Engineer: Which surface of the target does this binder cover? The target is a RidA family protein from an Alphaproteobacteria bacterium, and the design is an 85-residue minibinder.

Target: MTFKRISPPEMAEPIFNAYSHGIVIPPGCEVLFSSGQVGNRKDGTLPPDFGDQTRQVWDNILAILKAADMAVTDIIKVTQLIVGKDNFPKYVEIRKGYLAGHSPAMTGFFVPALVKPEMLVEVEIIAAKKR

Starting binder: MKRVIISLVDDDGNRILNLSLISREKIVFKELNITDYDDPEEIADIMLEKVDKYASDEEKKEIKKEIIELLNSDDPNPSEFELDR

Analyst: The binder's strands lie across the target's helices at D52 to L62 and E93 to Y98, the loop at A100 and G101, and a patch around T73. All structures and binding effects here are computed, not measured. Each step alters the parent, meaning the best design so far.

Engineer: Is I22→V, in the binder's second strand, harmful or helpful?

Analyst: Harmful, the prediction says. Valine still meets the target's R55, G97 and Y98, so the contacts don't explain the drop. Being a carbon shorter, it may fill that space less snugly.

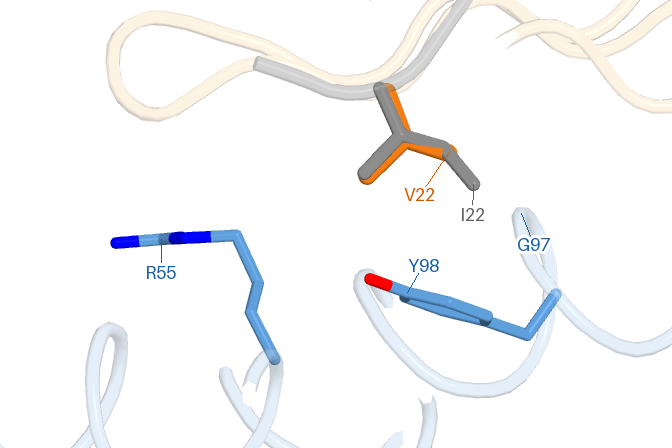
I22→V beside the target's R55, G97 and Y98, with the old side chain gray, the new one orange and target residues blue. Only one of the repeated predictions is pictured each time, with dashes for its possible hydrogen bonds; the text goes by what most predictions agree on, which may be fewer bonds.

Engineer: Does S7→T, in the first strand, bind more tightly or more loosely than the parent?

Analyst: More tightly, as modelled. Threonine keeps serine's hydrogen bond to the backbone of the target's A100 and now rests against A100 and T73. Its extra methyl probably adds packing while the hydroxyl stays useful. T7 joins the parent.

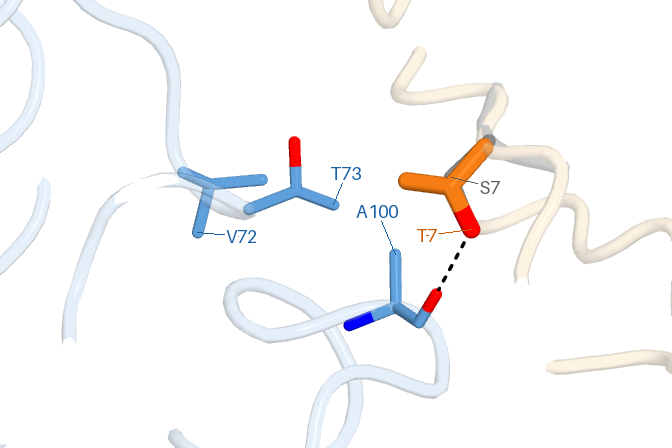
S7→T with the target's V72, T73 and A100.

Engineer: With R24→K, in a binder loop, would it lose grip?

Analyst: No, its predicted grip stays about the same. Arginine forms a salt bridge with the target's D52 but sits near the like-charged R55. Lysine only grazes both, so lost attraction and eased repulsion may cancel. The parent keeps R24.

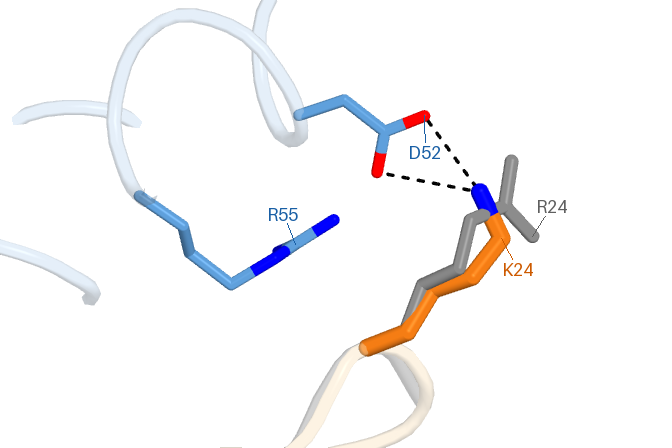
R24→K near the target's D52 and R55.

Engineer: Up, down or flat: how does E80→V, in the fourth strand, affect binding?

Analyst: Flat, by computation. Glutamate leans on the target's L62, while valine finds no lasting partner. The binder's N77 and S79 gain hydrogen bonds around the target's V72 and T73, but its R3 leaves L62, perhaps an even trade. E80 stays.

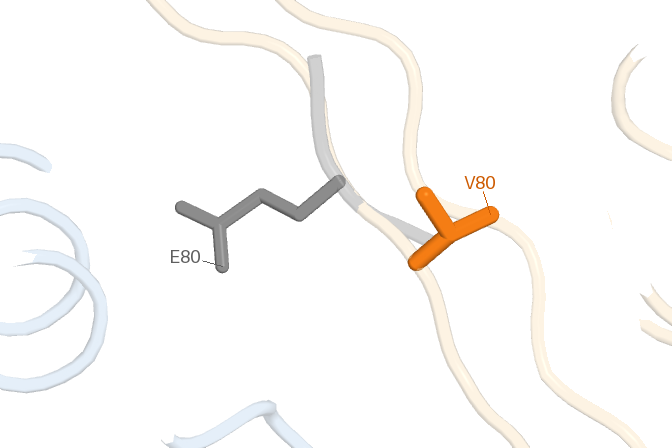
E80→V with the old binder laid onto the new pose, and no target residue close enough to draw.

Engineer: Are R3→E and F29→Y, in the first and third strands, harmful or helpful together?

Analyst: Very harmful, in the prediction. R3 pairs with the target's D59 and lies against L62, whereas glutamate puts negative charge beside D59. Tyrosine keeps phenylalanine's contacts with the target's K96, A100 and G101. The charge reversal is the likelier cause, though the pairing leaves that open.

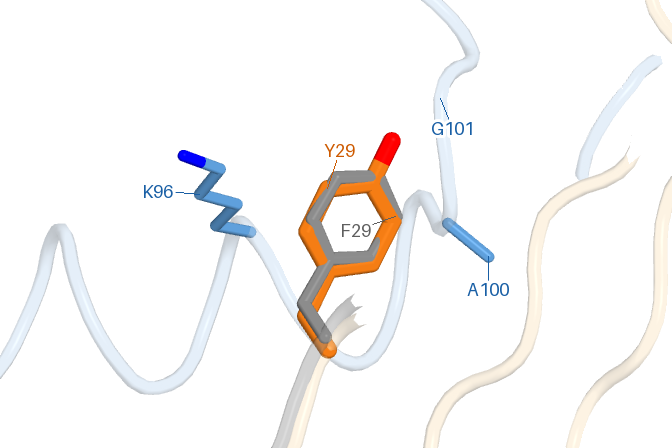
F29→Y against the target's K96, A100 and G101.

Engineer: Do V9→I and D11→K, both in the first strand, make binding tighter or looser?

Analyst: Tighter, the model suggests. Valine hardly reaches the target's T73 and G101, while the longer isoleucine settles against both and H102. Position 11 stays peripheral, going from brushing the target's R5 to brushing G101 and S103. Better packing is plausible, but neither substitution earns the credit alone. Both enter the parent.

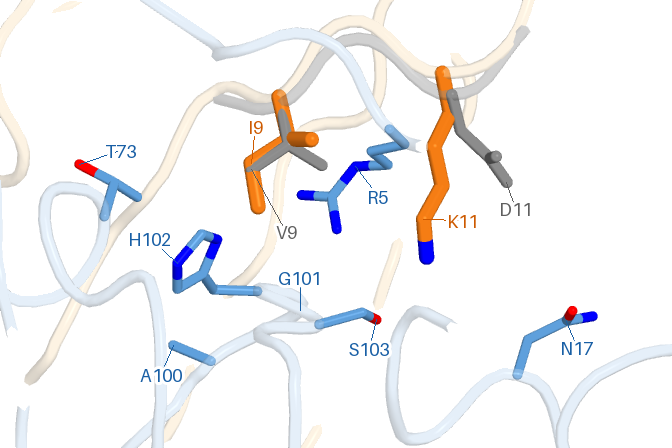
V9→I and D11→K among the target's R5, T73, G101, H102 and S103.

Engineer: Would R24→L in the loop, with I27→M in the third strand, loosen its grip?

Analyst: Yes, the predicted grip loosens greatly. The variant can't be placed reliably, so it has no new contacts to read. Leucine cannot form R24's salt bridge with the target's D52, and flexible methionine may fit E93 and I94 less well than I27 does. Either could contribute.

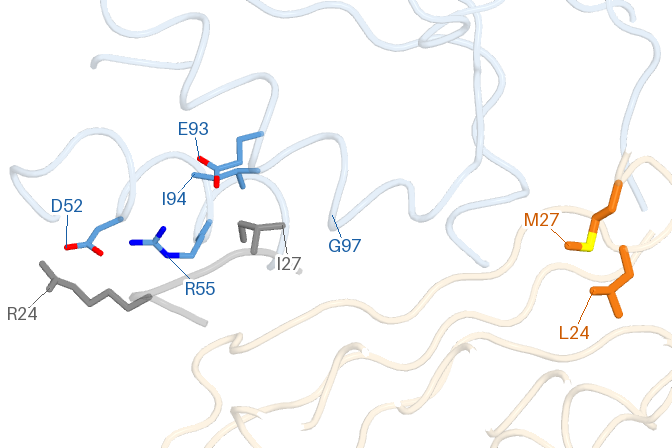
R24→L and I27→M laid onto the parent's pose, near the target's D52, R55, E93 and I94.

Engineer: Up, down or flat for I5→A, in the first strand?

Analyst: Sharply down, as computed. Isoleucine nestles against the target's Y98 and A100, while alanine only skims A100. The binder's I9 and R24 lose contacts too, suggesting that this hydrophobic side chain helps seat the whole sheet.

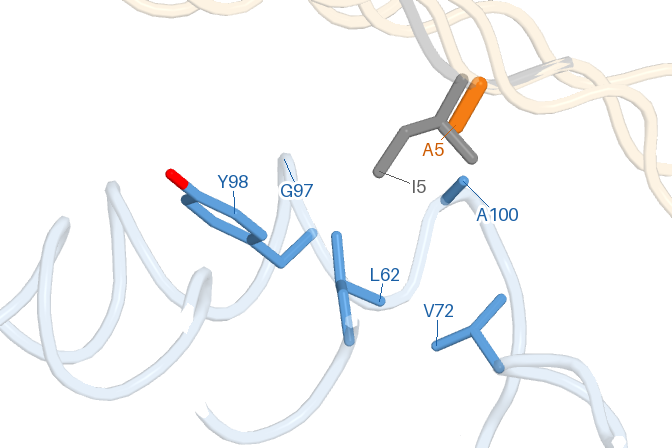
I5→A with the target's L62, V72, Y98 and A100.

Engineer: Is S20→H, in the second strand, harmful or helpful?

Analyst: Predicted to be very harmful. Serine lies against the target's G97 and hydrogen-bonds to its backbone. Histidine keeps that and reaches the K96 backbone and A100, but the binder's F29 shifts from A100 and G101 toward E93 and G97. The ring seems to crowd a tight spot despite its added contacts.

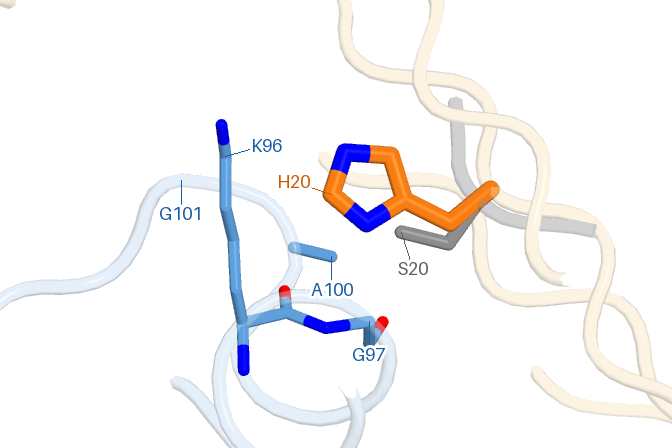
S20→H beside the target's K96, G97 and A100.

Engineer: On the current parent, does R24→K bind more tightly or more loosely?

Analyst: Neither; it is again expected to bind about as well. Lysine gives up the salt bridge to the target's D52 and draws away from R55, so that bridge looks dispensable, at least with a positive residue here. R24 remains.

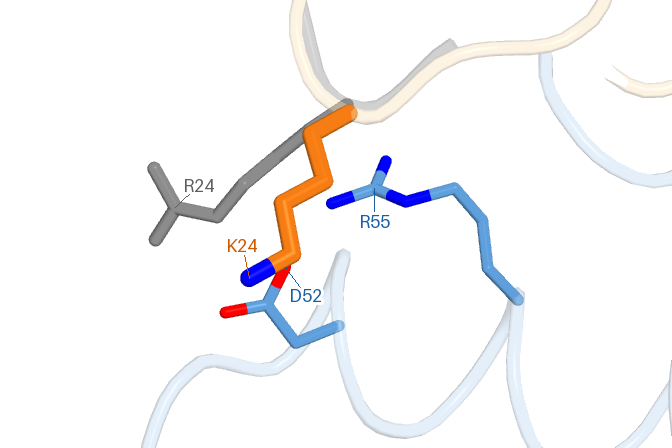
R24→K on this parent, by the target's D52 and R55.

Engineer: Would it lose grip with S20→T and R24→K together?

Analyst: Yes, its modelled grip loosens. Lysine, here just brushing the target's R55, is neutral alone, which points to threonine. T20 keeps the hydrogen bond to the target's G97, but the binder's I22 loses touch with G97 and I27 shifts. Even an added methyl may be too much here.

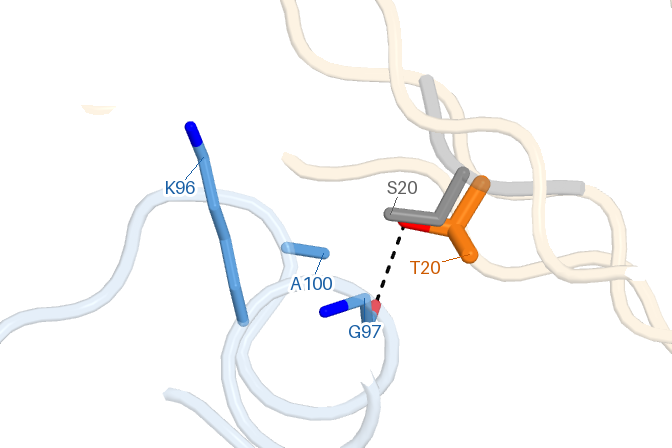
S20→T next to the target's K96, G97 and A100.

Engineer: Up, down or flat for I5→E with K11→E, both in the first strand?

Analyst: Far down, by prediction, and no dependable binding arrangement emerges. K11 has only faint contact with the target, whereas I5 covers its Y98 and A100. Burying a charge there would be costly and fits the alanine result, though K11→E may share the blame.

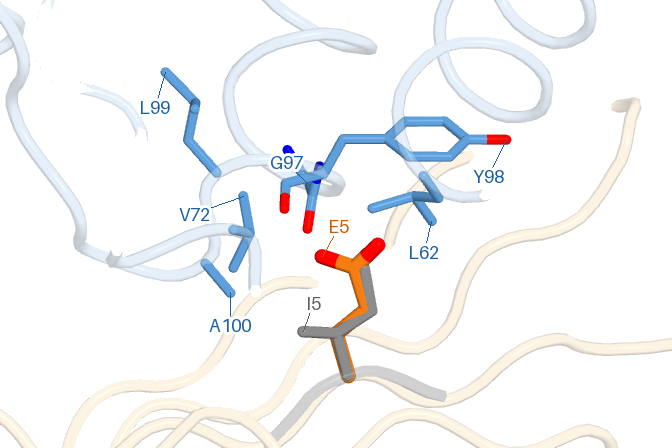
I5→E laid onto the parent's pose, near the target's L62, Y98 and A100.

Engineer: Are R3→N in the first strand and P78→L in the fourth harmful or helpful?

Analyst: Very harmful, the computation indicates. Short, neutral asparagine loses the salt bridge to the target's D59 and the contact with L62. Leucine keeps proline's contact with the target's A71 but not T73, and the binder's R24 loosens as well. Both variants lacking R3 fare badly, although each carries another substitution.

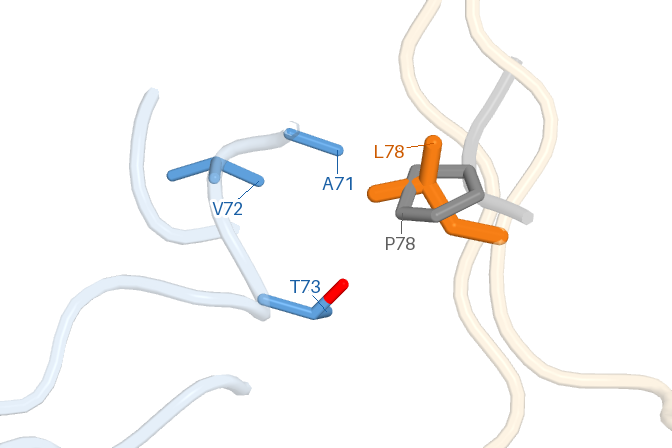
P78→L by the target's A71, V72 and T73.

Engineer: Do T7→W and I22→Q, in the first and second strands, bind more tightly or more loosely?

Analyst: Much more loosely, as predicted, with no trustworthy placement on the target. Tryptophan lacks the hydroxyl suited to the target's A100 backbone and may be too bulky. Glutamine puts a polar group where isoleucine covers the target's G97 and Y98. Their effects can't be separated.

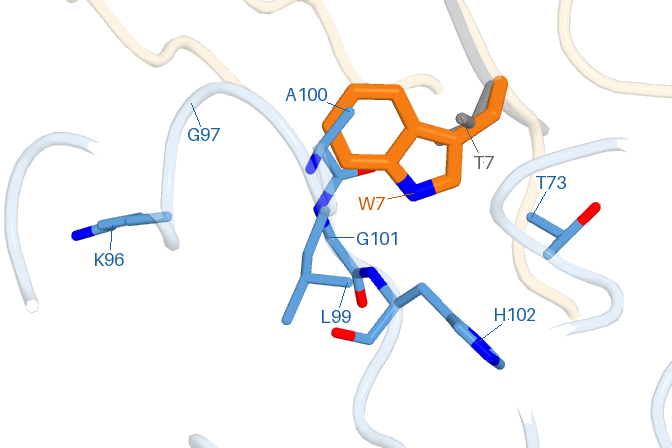
T7→W laid onto the parent's pose, near the target's T73, A100 and G101.

Engineer: Would I27→V in the third strand, with P78→A in the fourth, cost it grip?

Analyst: No, its predicted grip tightens. Valine keeps the contacts with the target's E93 and I94, while alanine sits more lightly than proline by A71 and T73. The binder's R3 gains the target's Y98 and I22 gains R55, though I9 leaves T73. Smaller side chains may let the sheet settle better. The pair enters the parent, with the credit undivided.

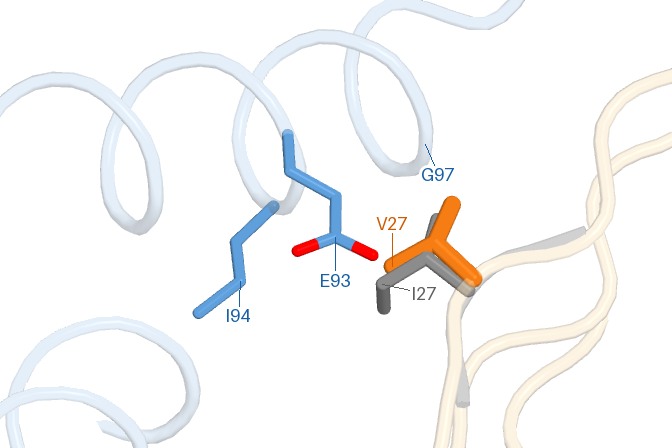
I27→V with the target's E93, I94 and G97.

Engineer: Up, down or flat for I9→F in the first strand with R24→M in the loop?

Analyst: Steeply down in the model, which cannot position the binder with any certainty. Phenylalanine may overfill isoleucine's place against the target's G101 and H102, and methionine offers D52 no positive charge. Either might be responsible.

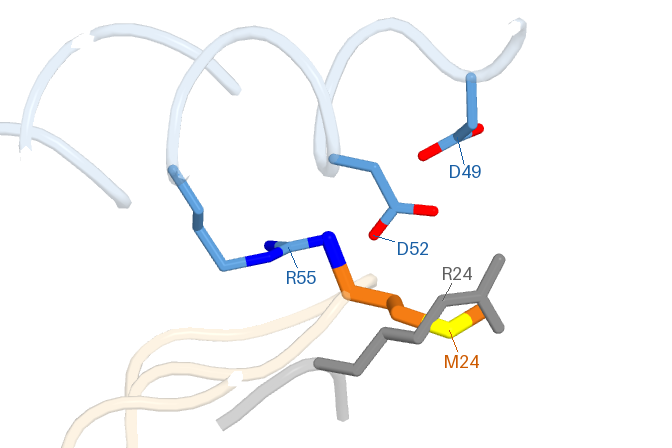
R24→M near the target's D49, D52 and R55.

Engineer: Are S20→G in the second strand and N77→D in a loop harmful or helpful?

Analyst: Neither, according to the prediction. Glycine loses the hydrogen bond to the target's G97, and position 77 stays at the fringe of T73 either way. Unless the effects offset, smallness seems to matter more at position 20 than the hydroxyl. The parent is unchanged.

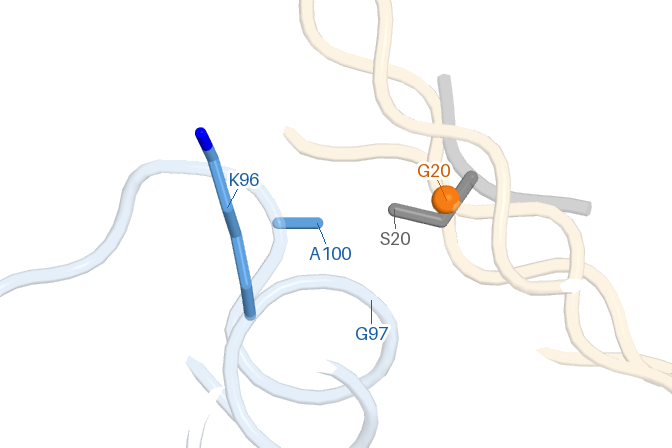
S20→G beside the target's K96, G97 and A100.

Engineer: Which design comes out best?

Analyst: The one carrying S7→T, V9→I, D11→K, I27→V and P78→A. It is predicted to bind far better than the start, with a confidently modelled interface.

Final binder: MKRVIITLIDKDGNRILNLSLISREKVVFKELNITDYDDPEEIADIMLEKVDKYASDEEKKEIKKEIIELLNSDDPNASEFELDR

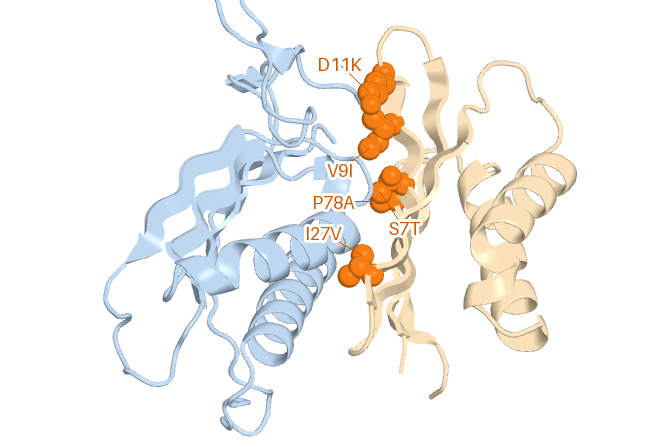
The final complex, with the target pale blue, the binder pale orange and side chains that differ from the start as orange spheres.

Engineer: So what does this target want from a binder?

Analyst: The predictions favor a close, largely hydrophobic fit over the target's G97 to H102. On the binder, that means isoleucine at 5 and 22 against Y98, threonine at 7 bonding to the A100 backbone, and a very small residue at 20 over G97. The favored design also sets I9 against the target's G101 and H102, F29 against K96, V27 against E93 and I94, and a small A78 near T73, though these are never varied alone.

Toward the edges, the predictions favor the binder's R3 facing the target's D59, and arginine or lysine at 24 near D52. The binder's D75 also pairs with the target's K129, but goes untested.

They argue against shrinking the binder's I5 or I22 and against enlarging S20. Less certainly, since the evidence comes from pairs, they disfavor polar residues at 5 or 22, large rings at 7 or 9, and losing the positive charge at 3 or 24.